An exposed isoleucine stands out among the many acidic side chains on a helical face of prefoldin subunit 4 from Pentapetalae, the target of the nanobody examined here. Structures and outcomes alike are a model's predictions, plausible but never measured.

The target sequence is: MQQGGGSDAEVTWEDQQNINKFGRLNNRFHELEDEIKFAKETNENLEDASNELILTDEEVVRLQIGEVFAHVPKEEVETRIEEMKEANSKNLEKLEEEKESILTQMAELKKILMTKGRFGFK

The starting binder is: EVQLVESGGGLVQAGESLRLSCAASGSTLSRSLVGWYRQPPGKQREGVAAINSSGKASYAESVKGRFAISKANAKNTVYLQMNSLRPEDTAVYYCKVVLKRGSYWGQGTQVTVSS

Predicted structure:
Amino acid sequence: MQQGGGSDAEVTWEDQQNINKFGRLNNRFHELEDEIKFAKETNENLEDASNELILTDEEVVRLQIGEVFAHVPKEEVETRIEEMKEANSKNLEKLEEEKESILTQMAELKKILMTKGRFGFK
Amino acid sequence: EVQLVESGGGLVQAGESLRLSCAASGSTLSRSLVGWYRQPPGKQREGVAAINSSGKASYAESVKGRFAISKANAKNTVYLQMNSLRPEDTAVYYCKVVLKRGSYWGQGTQVTVSS
């Protein structure tokens, strides 16, 4: 009958693998938070740009492409921005899904490690 | 097929209000960039107000505080509330929806403001 904690016994190979996996998941979780923040800011910037284009009276706009300026019909830029918003929104959905999956996996690992008295992560 | 129909134009006196409607079929306006434009007599068309897919509204300086753009998603309709109208607001008003595949315009509604 098991009494006491893992502090008195050797950490098993399985325990070490779970600890390492938790660490990798935790690192990825923080990376995801940054990526999600960036994607949200990108959408806000694209939304603001769209509004500005509607209010601009020019029918042709000048875009800087590297060292060169190109004259592009405003409506083409407008539709391109809408395309970019859609792509970024899909990316954001994927990031949120990965975040939820990671949280679920970390919760399960935390439960396993707490049961064995090996959890010391914050 | 995307179709936009403006309504609500008419003749009013300075200081009065009008509400323009832009009803859509063939596309959902709630997630679309929608703009109101106007073309005054003898002048080029100009942007007046925009509402984007996040619901954020923006306005030309000449109408800020007097005009309000909004969406009624259940009716697939965008409105332009025009208050404190002035003779210089006289124009044909158009709505436009911007989609990734192209922009679509209504046929316009006449607003005339007399002094």

Numbering runs sequentially along each chain, not by an antibody scheme. Every swap is in the binder, and each mutant is built on and compared with the current lead, initially the starting binder.

Do phenylalanine in place of Leu33, alanine in place of Ser53 and phenylalanine in place of Tyr59 make the binder less effective? Yes, far less, the model predicts. Leu33 in CDR1 rests on target Ser50 and Ile54, while in CDR2 Ser53 hydrogen-bonds to target Glu47 and Tyr59 grazes target Leu55. The mutant has no reliable pose, so the cause cannot be traced.

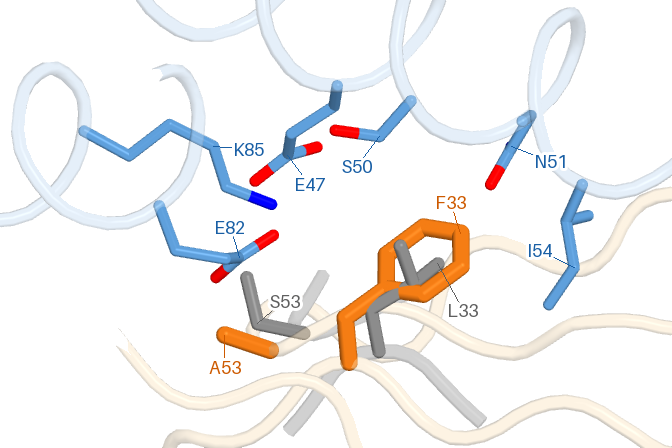
Phenylalanine at 33 and alanine at 53 near target Glu47, Ser50 and Ile54, with old side chains gray, new ones orange and target residues blue. Throughout, dashed lines are the polar contacts of just the one model drawn; a bond that most other predictions lack is treated as absent in the text.

What happens to affinity with tyrosine in place of Ser32? Predicted affinity falls. This CDR1 serine makes no lasting contact, and the ring only brushes target Glu82. Meanwhile binder Asn52 loses its hydrogen bond to the backbone of target Glu47, suggesting a small shift in seating.

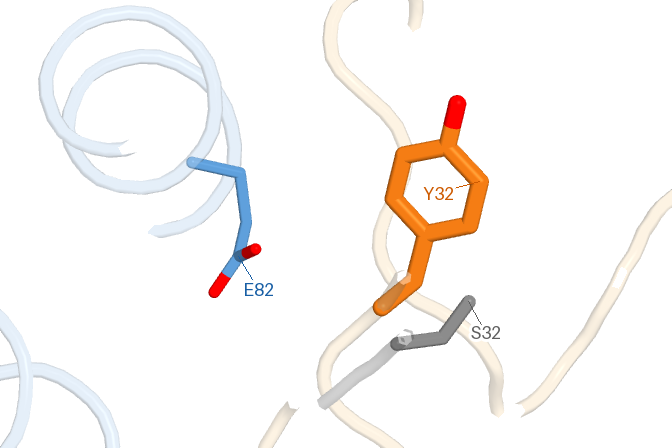
Tyrosine at 32 with target Glu82.

Does proline in place of Ser103 leave affinity intact? No, it is predicted to drop. The CDR3 serine skims target Glu75, Glu78 and Thr79. Proline settles against Glu75, but binder Asn52, over in CDR2, loses its hydrogen bonds to target Glu47 and Asn51.

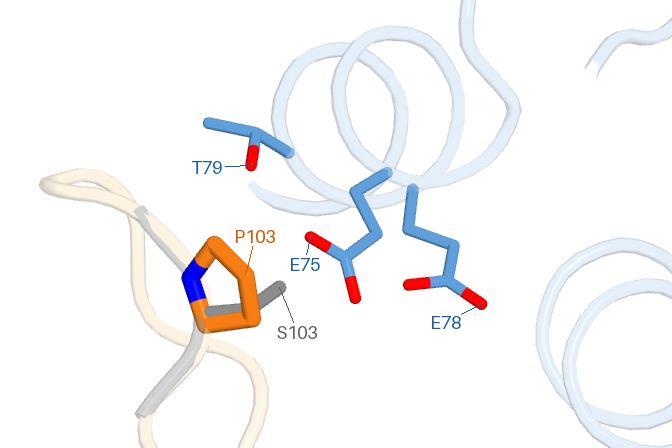
Proline at 103 with target Glu75, Glu78 and Thr79.

Are histidines in place of Ile51 and Ser58, with asparagine in place of Leu99, bad news? Yes, modelled binding suffers. His58 keeps serine's hydrogen bond to target Asn51, His51 loses a faint touch there, and Asn99 stays peripheral. Binder Leu33, Ala50 and Asn52 all lose contacts, though no single swap can be blamed.

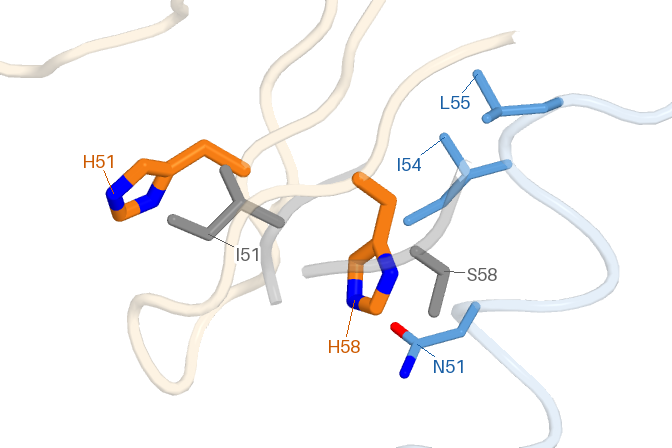
Histidines at 51 and 58 with target Asn51, Ile54 and Leu55.

Would phenylalanine in place of Ser54 make the binder better? Probably not; the prediction is worse. The ring keeps serine's contact with target Glu47 and reaches target Asn43, but neighboring binder Asn52 loses its hydrogen bonds. Bulk here may disturb the polar fit of CDR2.

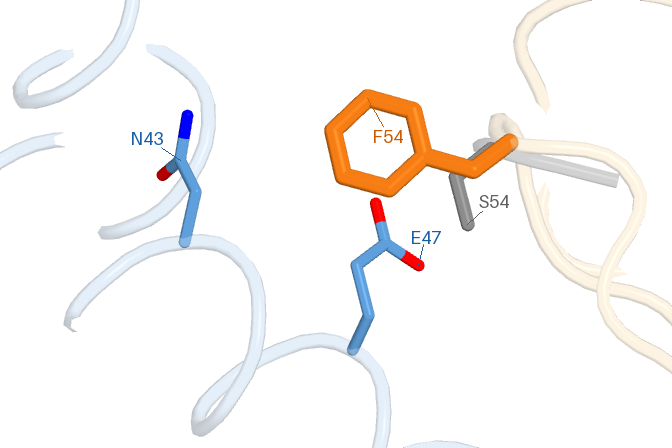
Phenylalanine at 54 with target Asn43 and Glu47.

Do arginine in place of Asn52 and threonines in place of Lys100 and Gly102 weaken the binder? Yes, greatly, by prediction. They remove Asn52's bonds to target Glu47 and Asn51 and Lys100's salt bridge to target Glu86, while Gly102 only grazes target Thr79. No dependable pose emerges to show which change matters.

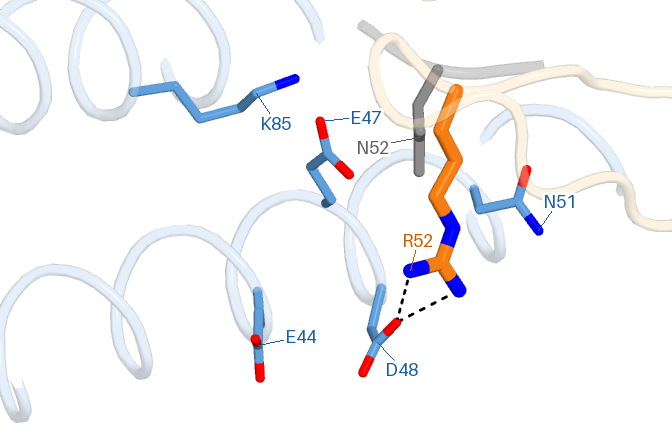
Arginine at 52 with target Glu47, Asp48 and Asn51.

How does affinity respond to asparagine in place of Ser103? Computed affinity holds steady. The amide turns a glancing contact into a hydrogen bond with the backbone of target Glu75. Binder Ser54 and Lys100 give up some packing, perhaps offsetting it, and the lead is unchanged.

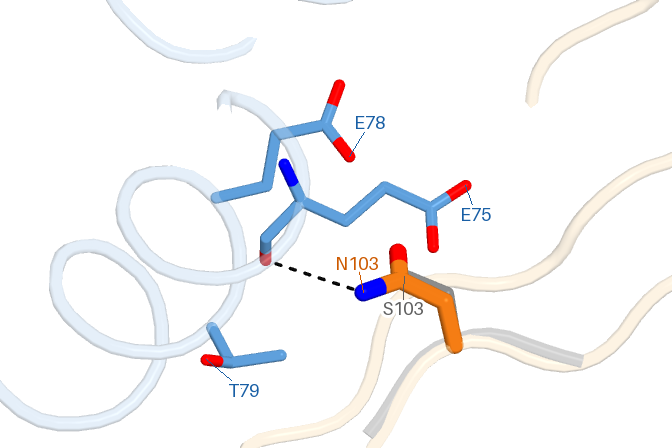
Asparagine at 103 with target Glu75, Glu78 and Thr79.

Does affinity survive aspartate in place of Ser53, tyrosine in place of Lys96 and arginine in place of Ser103? Yes, it is predicted to be intact. Asp53 trades a hydrogen bond with target Glu47 for a salt bridge to target Lys85, but sits near like charges. Tyr96 gives up salt bridges to target Glu75 and Glu78, instead touching target Ile54 and hydrogen-bonding to Glu78. Arg103 now pairs with Glu78, so gains and losses plausibly cancel. The swaps are not kept.

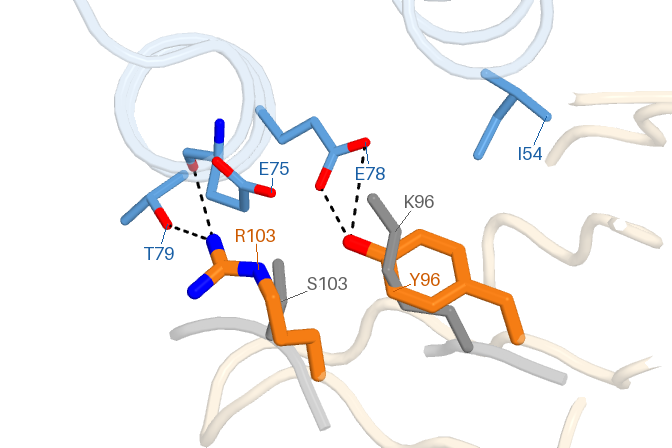
Tyrosine at 96 and arginine at 103 with target Ile54, Glu75, Glu78 and Thr79.

Is aspartate in place of Ser58 bad news for binding? No, good news: predicted binding rises, and this mutant becomes the current lead. Like serine, aspartate lies against target Asn51 and hydrogen-bonds to it, and binder Ser53 gains a backbone hydrogen bond to target Glu47. A carboxylate may be a stronger acceptor for the asparagine's amide, steadying CDR2.

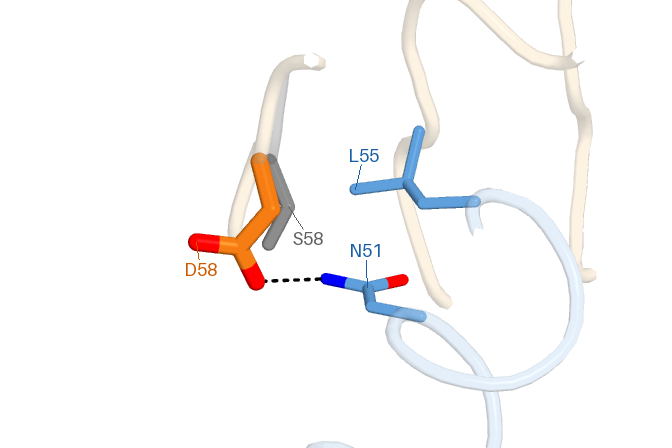
Aspartate at 58 with target Asn51 and Leu55.

Would serine in place of Gly35 improve the binder? Probably not; it looks far worse in the model. Glycine scarcely meets target Ile54, whereas serine presses on it, and binder Ala50, Asn52 and Ser54 lose contacts. The isoleucine seems to need the room that glycine leaves.

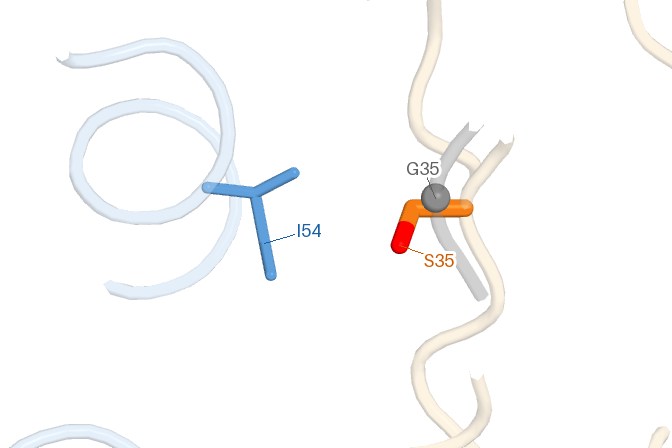
Serine at 35 with target Ile54.

Does valine in place of Leu33 render the binder less effective? No, it is predicted to be equally effective, and the lead stays. The shorter side chain keeps target Ser50 but lets go of target Ile54, so that extra reach appears dispensable. So does binder Lys96's salt bridge to target Glu75, which also disappears.

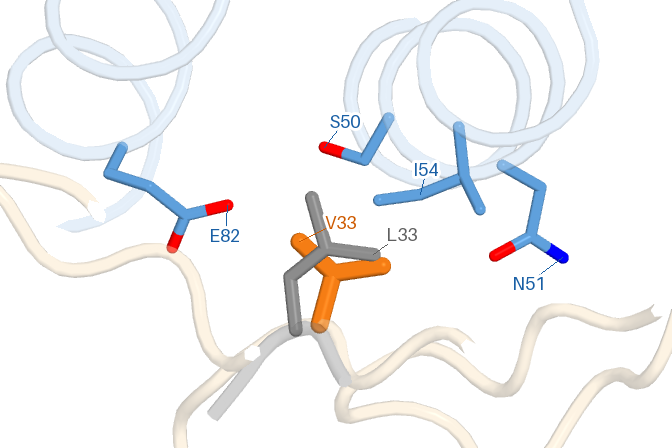
Valine at 33 with target Ser50, Asn51, Ile54 and Glu82.

What becomes of affinity with glutamate in place of Gly35, alanine in place of Ser53 and aspartate in place of Gly102? Predicted affinity falls sharply, and the model cannot place the mutant with confidence. Crowding of target Ile54 by Glu35 would fit the serine result, but Asp102 also adds charge near an acidic helix, and neither is tested alone.

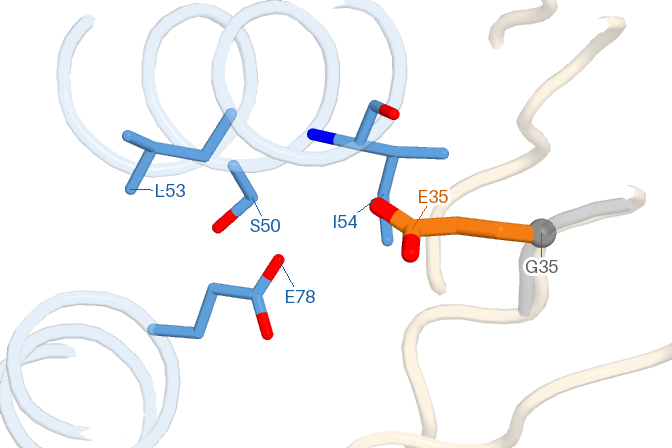
Glutamate at 35, laid onto the earlier design's pose, with target Ser50, Leu53, Ile54 and Glu78.

Do serine in place of Ala57, histidine in place of Val98 and tyrosine in place of Ser103 leave affinity intact? No, it is expected to drop steeply. Ser57 remains marginal and Tyr103 hydrogen-bonds to target Glu75. However, His98 keeps only target Glu78 where valine also covered Thr79, and binder Asp58 loses its bond to target Asn51. Larger CDR3 residues may unseat the binder.

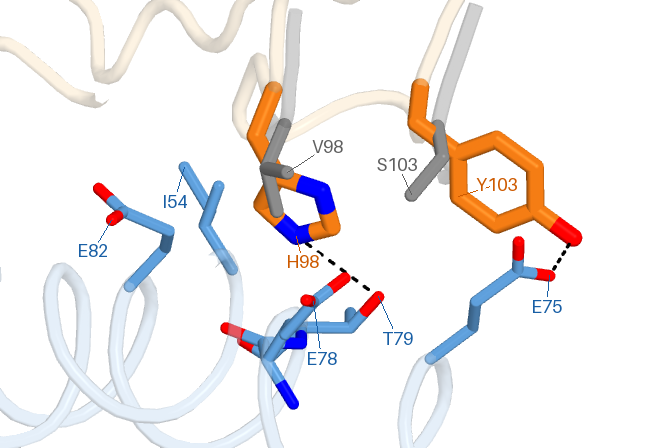
Histidine at 98 and tyrosine at 103 with target Glu75, Glu78 and Thr79.

Do valine in place of Leu33, alanine in place of Ser53 and proline in place of Ser103 spell trouble? No, the prediction is neutral, and the lead stays. Val33 holds target Ser50, Pro103 meets target Glu75, and Ala53 preserves the bond to target Glu47, which is made by its backbone. The contacts do not settle why proline, costly earlier, is tolerated here.

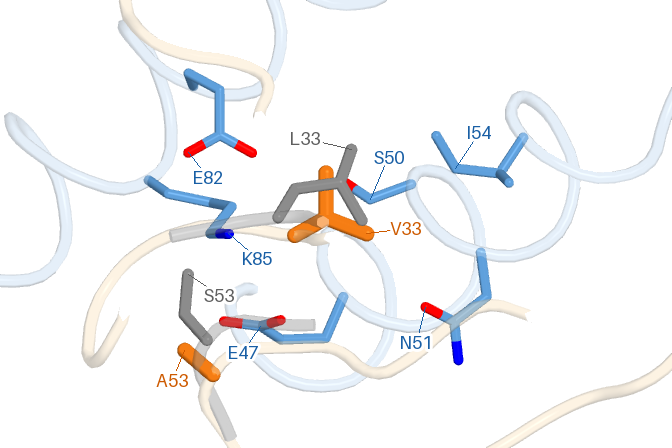
Valine at 33 and alanine at 53 with target Glu47, Ser50 and Ile54.

Would tyrosine in place of Ser32 help now that Asp58 is present? Probably not; the model rates it worse. The ring again only skims target Glu82, binder Ser53 loses its backbone bond to target Glu47, and binder Glu46 nears the like charge of target Asp57.

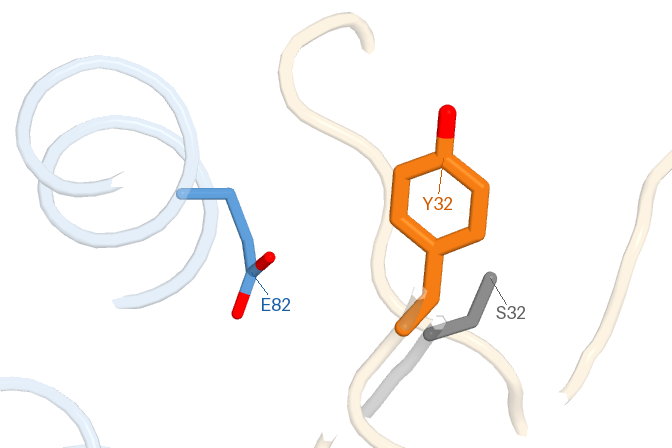
Tyrosine at 32 beside target Glu82.

Do aspartate in place of Asn52, glutamine in place of Ser54 and alanine in place of Ser103 make the binder less effective? Yes, according to the model. Asp52 still bonds to target Asn51 but cannot donate to the backbone of target Glu47, whose charge probably repels it. Gln54 loses serine's contact with Glu47, while Ala103 rests on target Glu75. The shares of the loss cannot be separated.

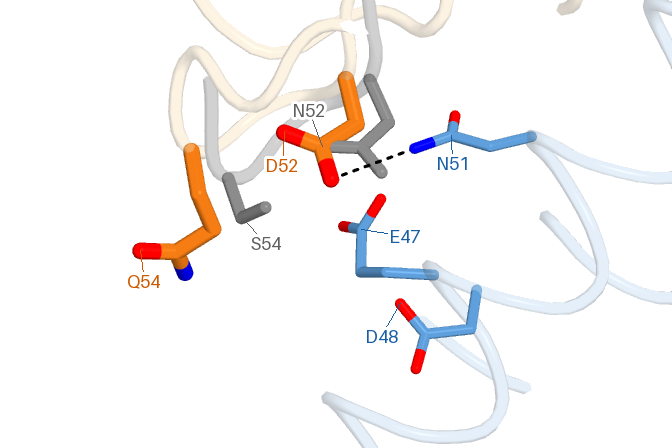
Aspartate at 52 and glutamine at 54 with target Glu47, Asp48 and Asn51.

What happens to affinity with prolines in place of Leu33 and Lys100 and alanine in place of Ser53? Computed affinity falls. Pro33 exchanges target Ile54 for Glu82, and Pro100 keeps target Glu82 and Glu83 but forfeits the salt bridge to Glu86. Ala53 loses the backbone bond to target Glu47, which may reflect a shifted CDR2.

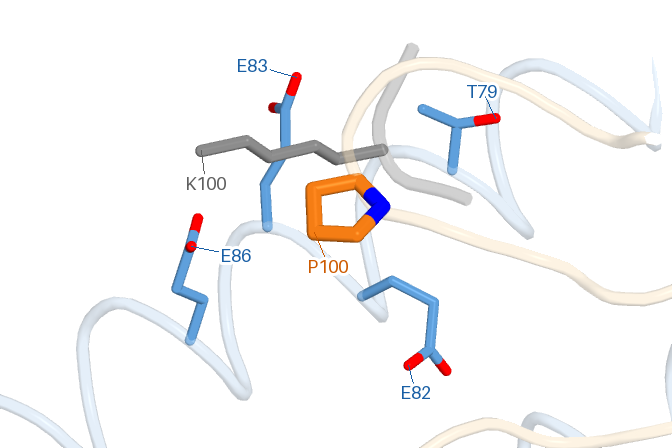
Proline at 100 with target Glu82, Glu83 and Glu86.

Is affinity unchanged by valine in place of Leu33, glutamate in place of Leu99 and proline in place of Lys100? No, predicted affinity increases, and this mutant becomes the current lead. Val33 touches target Ser50 and Glu82, Pro100 lies on target Glu82 and Glu83, and Glu99 is as peripheral as leucine was. Binder Asn52 gains a backbone bond to target Asn51, and binder Ser53 bonds to target Lys85. Proline may stiffen CDR3 usefully, but it also appeared in the previous mutant, and valine alone was neutral, so credit goes to the combination.

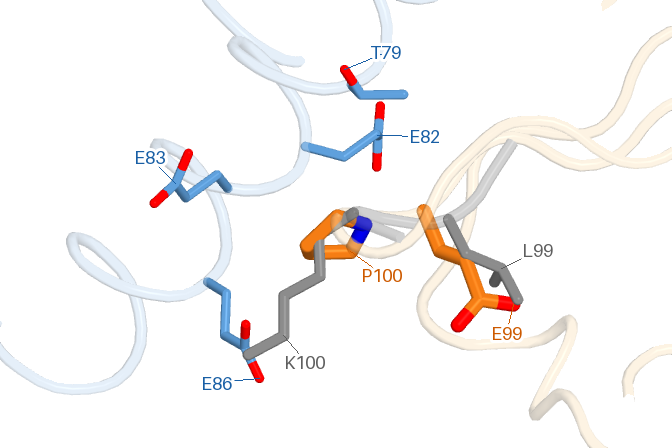
Glutamate at 99 and proline at 100 with target Thr79, Glu82, Glu83 and Glu86.

Are leucine in place of Val33, isoleucine in place of Val98 and glycine in place of Pro100 bad news? Yes, predicted binding suffers badly. Leu33 regains target Ile54, but Ile98 loses target Thr79 and flexible Gly100 only skims the helix. Binder Tyr37 and Asn52 lose their hydrogen bonds to the target backbone, suggesting a wider slip.

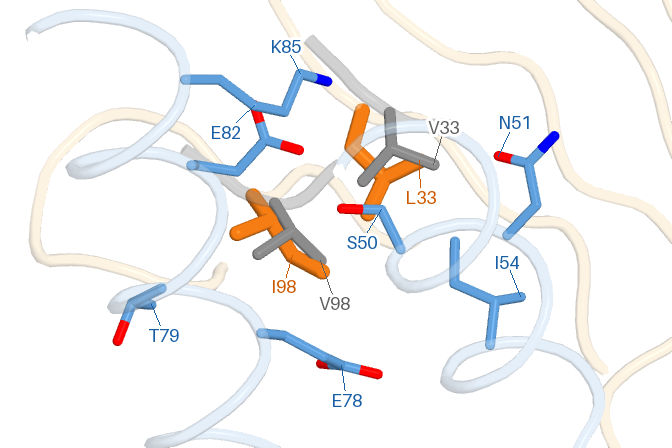
Leucine at 33 and isoleucine at 98 with target Ser50, Ile54, Glu78, Thr79 and Glu82.

The best design overall carries Val33, Asp58, Glu99 and Pro100. It is predicted to bind better than the start, with moderate confidence in its interface.

Its sequence is: EVQLVESGGGLVQAGESLRLSCAASGSTLSRSVVGWYRQPPGKQREGVAAINSSGKADYAESVKGRFAISKANAKNTVYLQMNSLRPEDTAVYYCKVVEPRGSYWGQGTQVTVSS

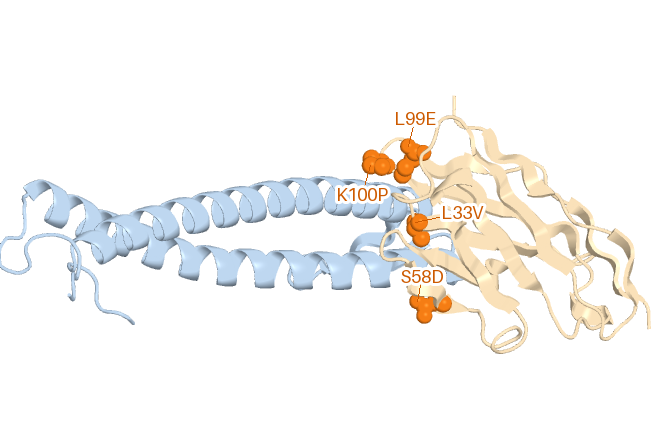
The final complex, target pale blue and binder pale orange, with side chains that differ from the start as orange spheres.

The predictions favor a binder that cradles target Ile54 with Tyr37 and small Ala50, leaving glycine at 35. Along target Glu47, Asp48 and Asn51, they favor a compact polar CDR2: neutral Asn52, small residues at 53 and 54, Lys56 for a salt bridge and Asp58 as an acceptor. Against target Glu78 to Glu83, they favor Lys96 for charge pairing and snug packing by Val98 and Pro100, the latter in company with Val33 and Glu99. They disfavor side chains at 35, aromatic rings at 32 and 54 and, less certainly, charge at 52 or bulk at 98. New contacts at 103 bring no predicted gain, and added contact elsewhere seldom pays when CDR2 loses its hydrogen bonds.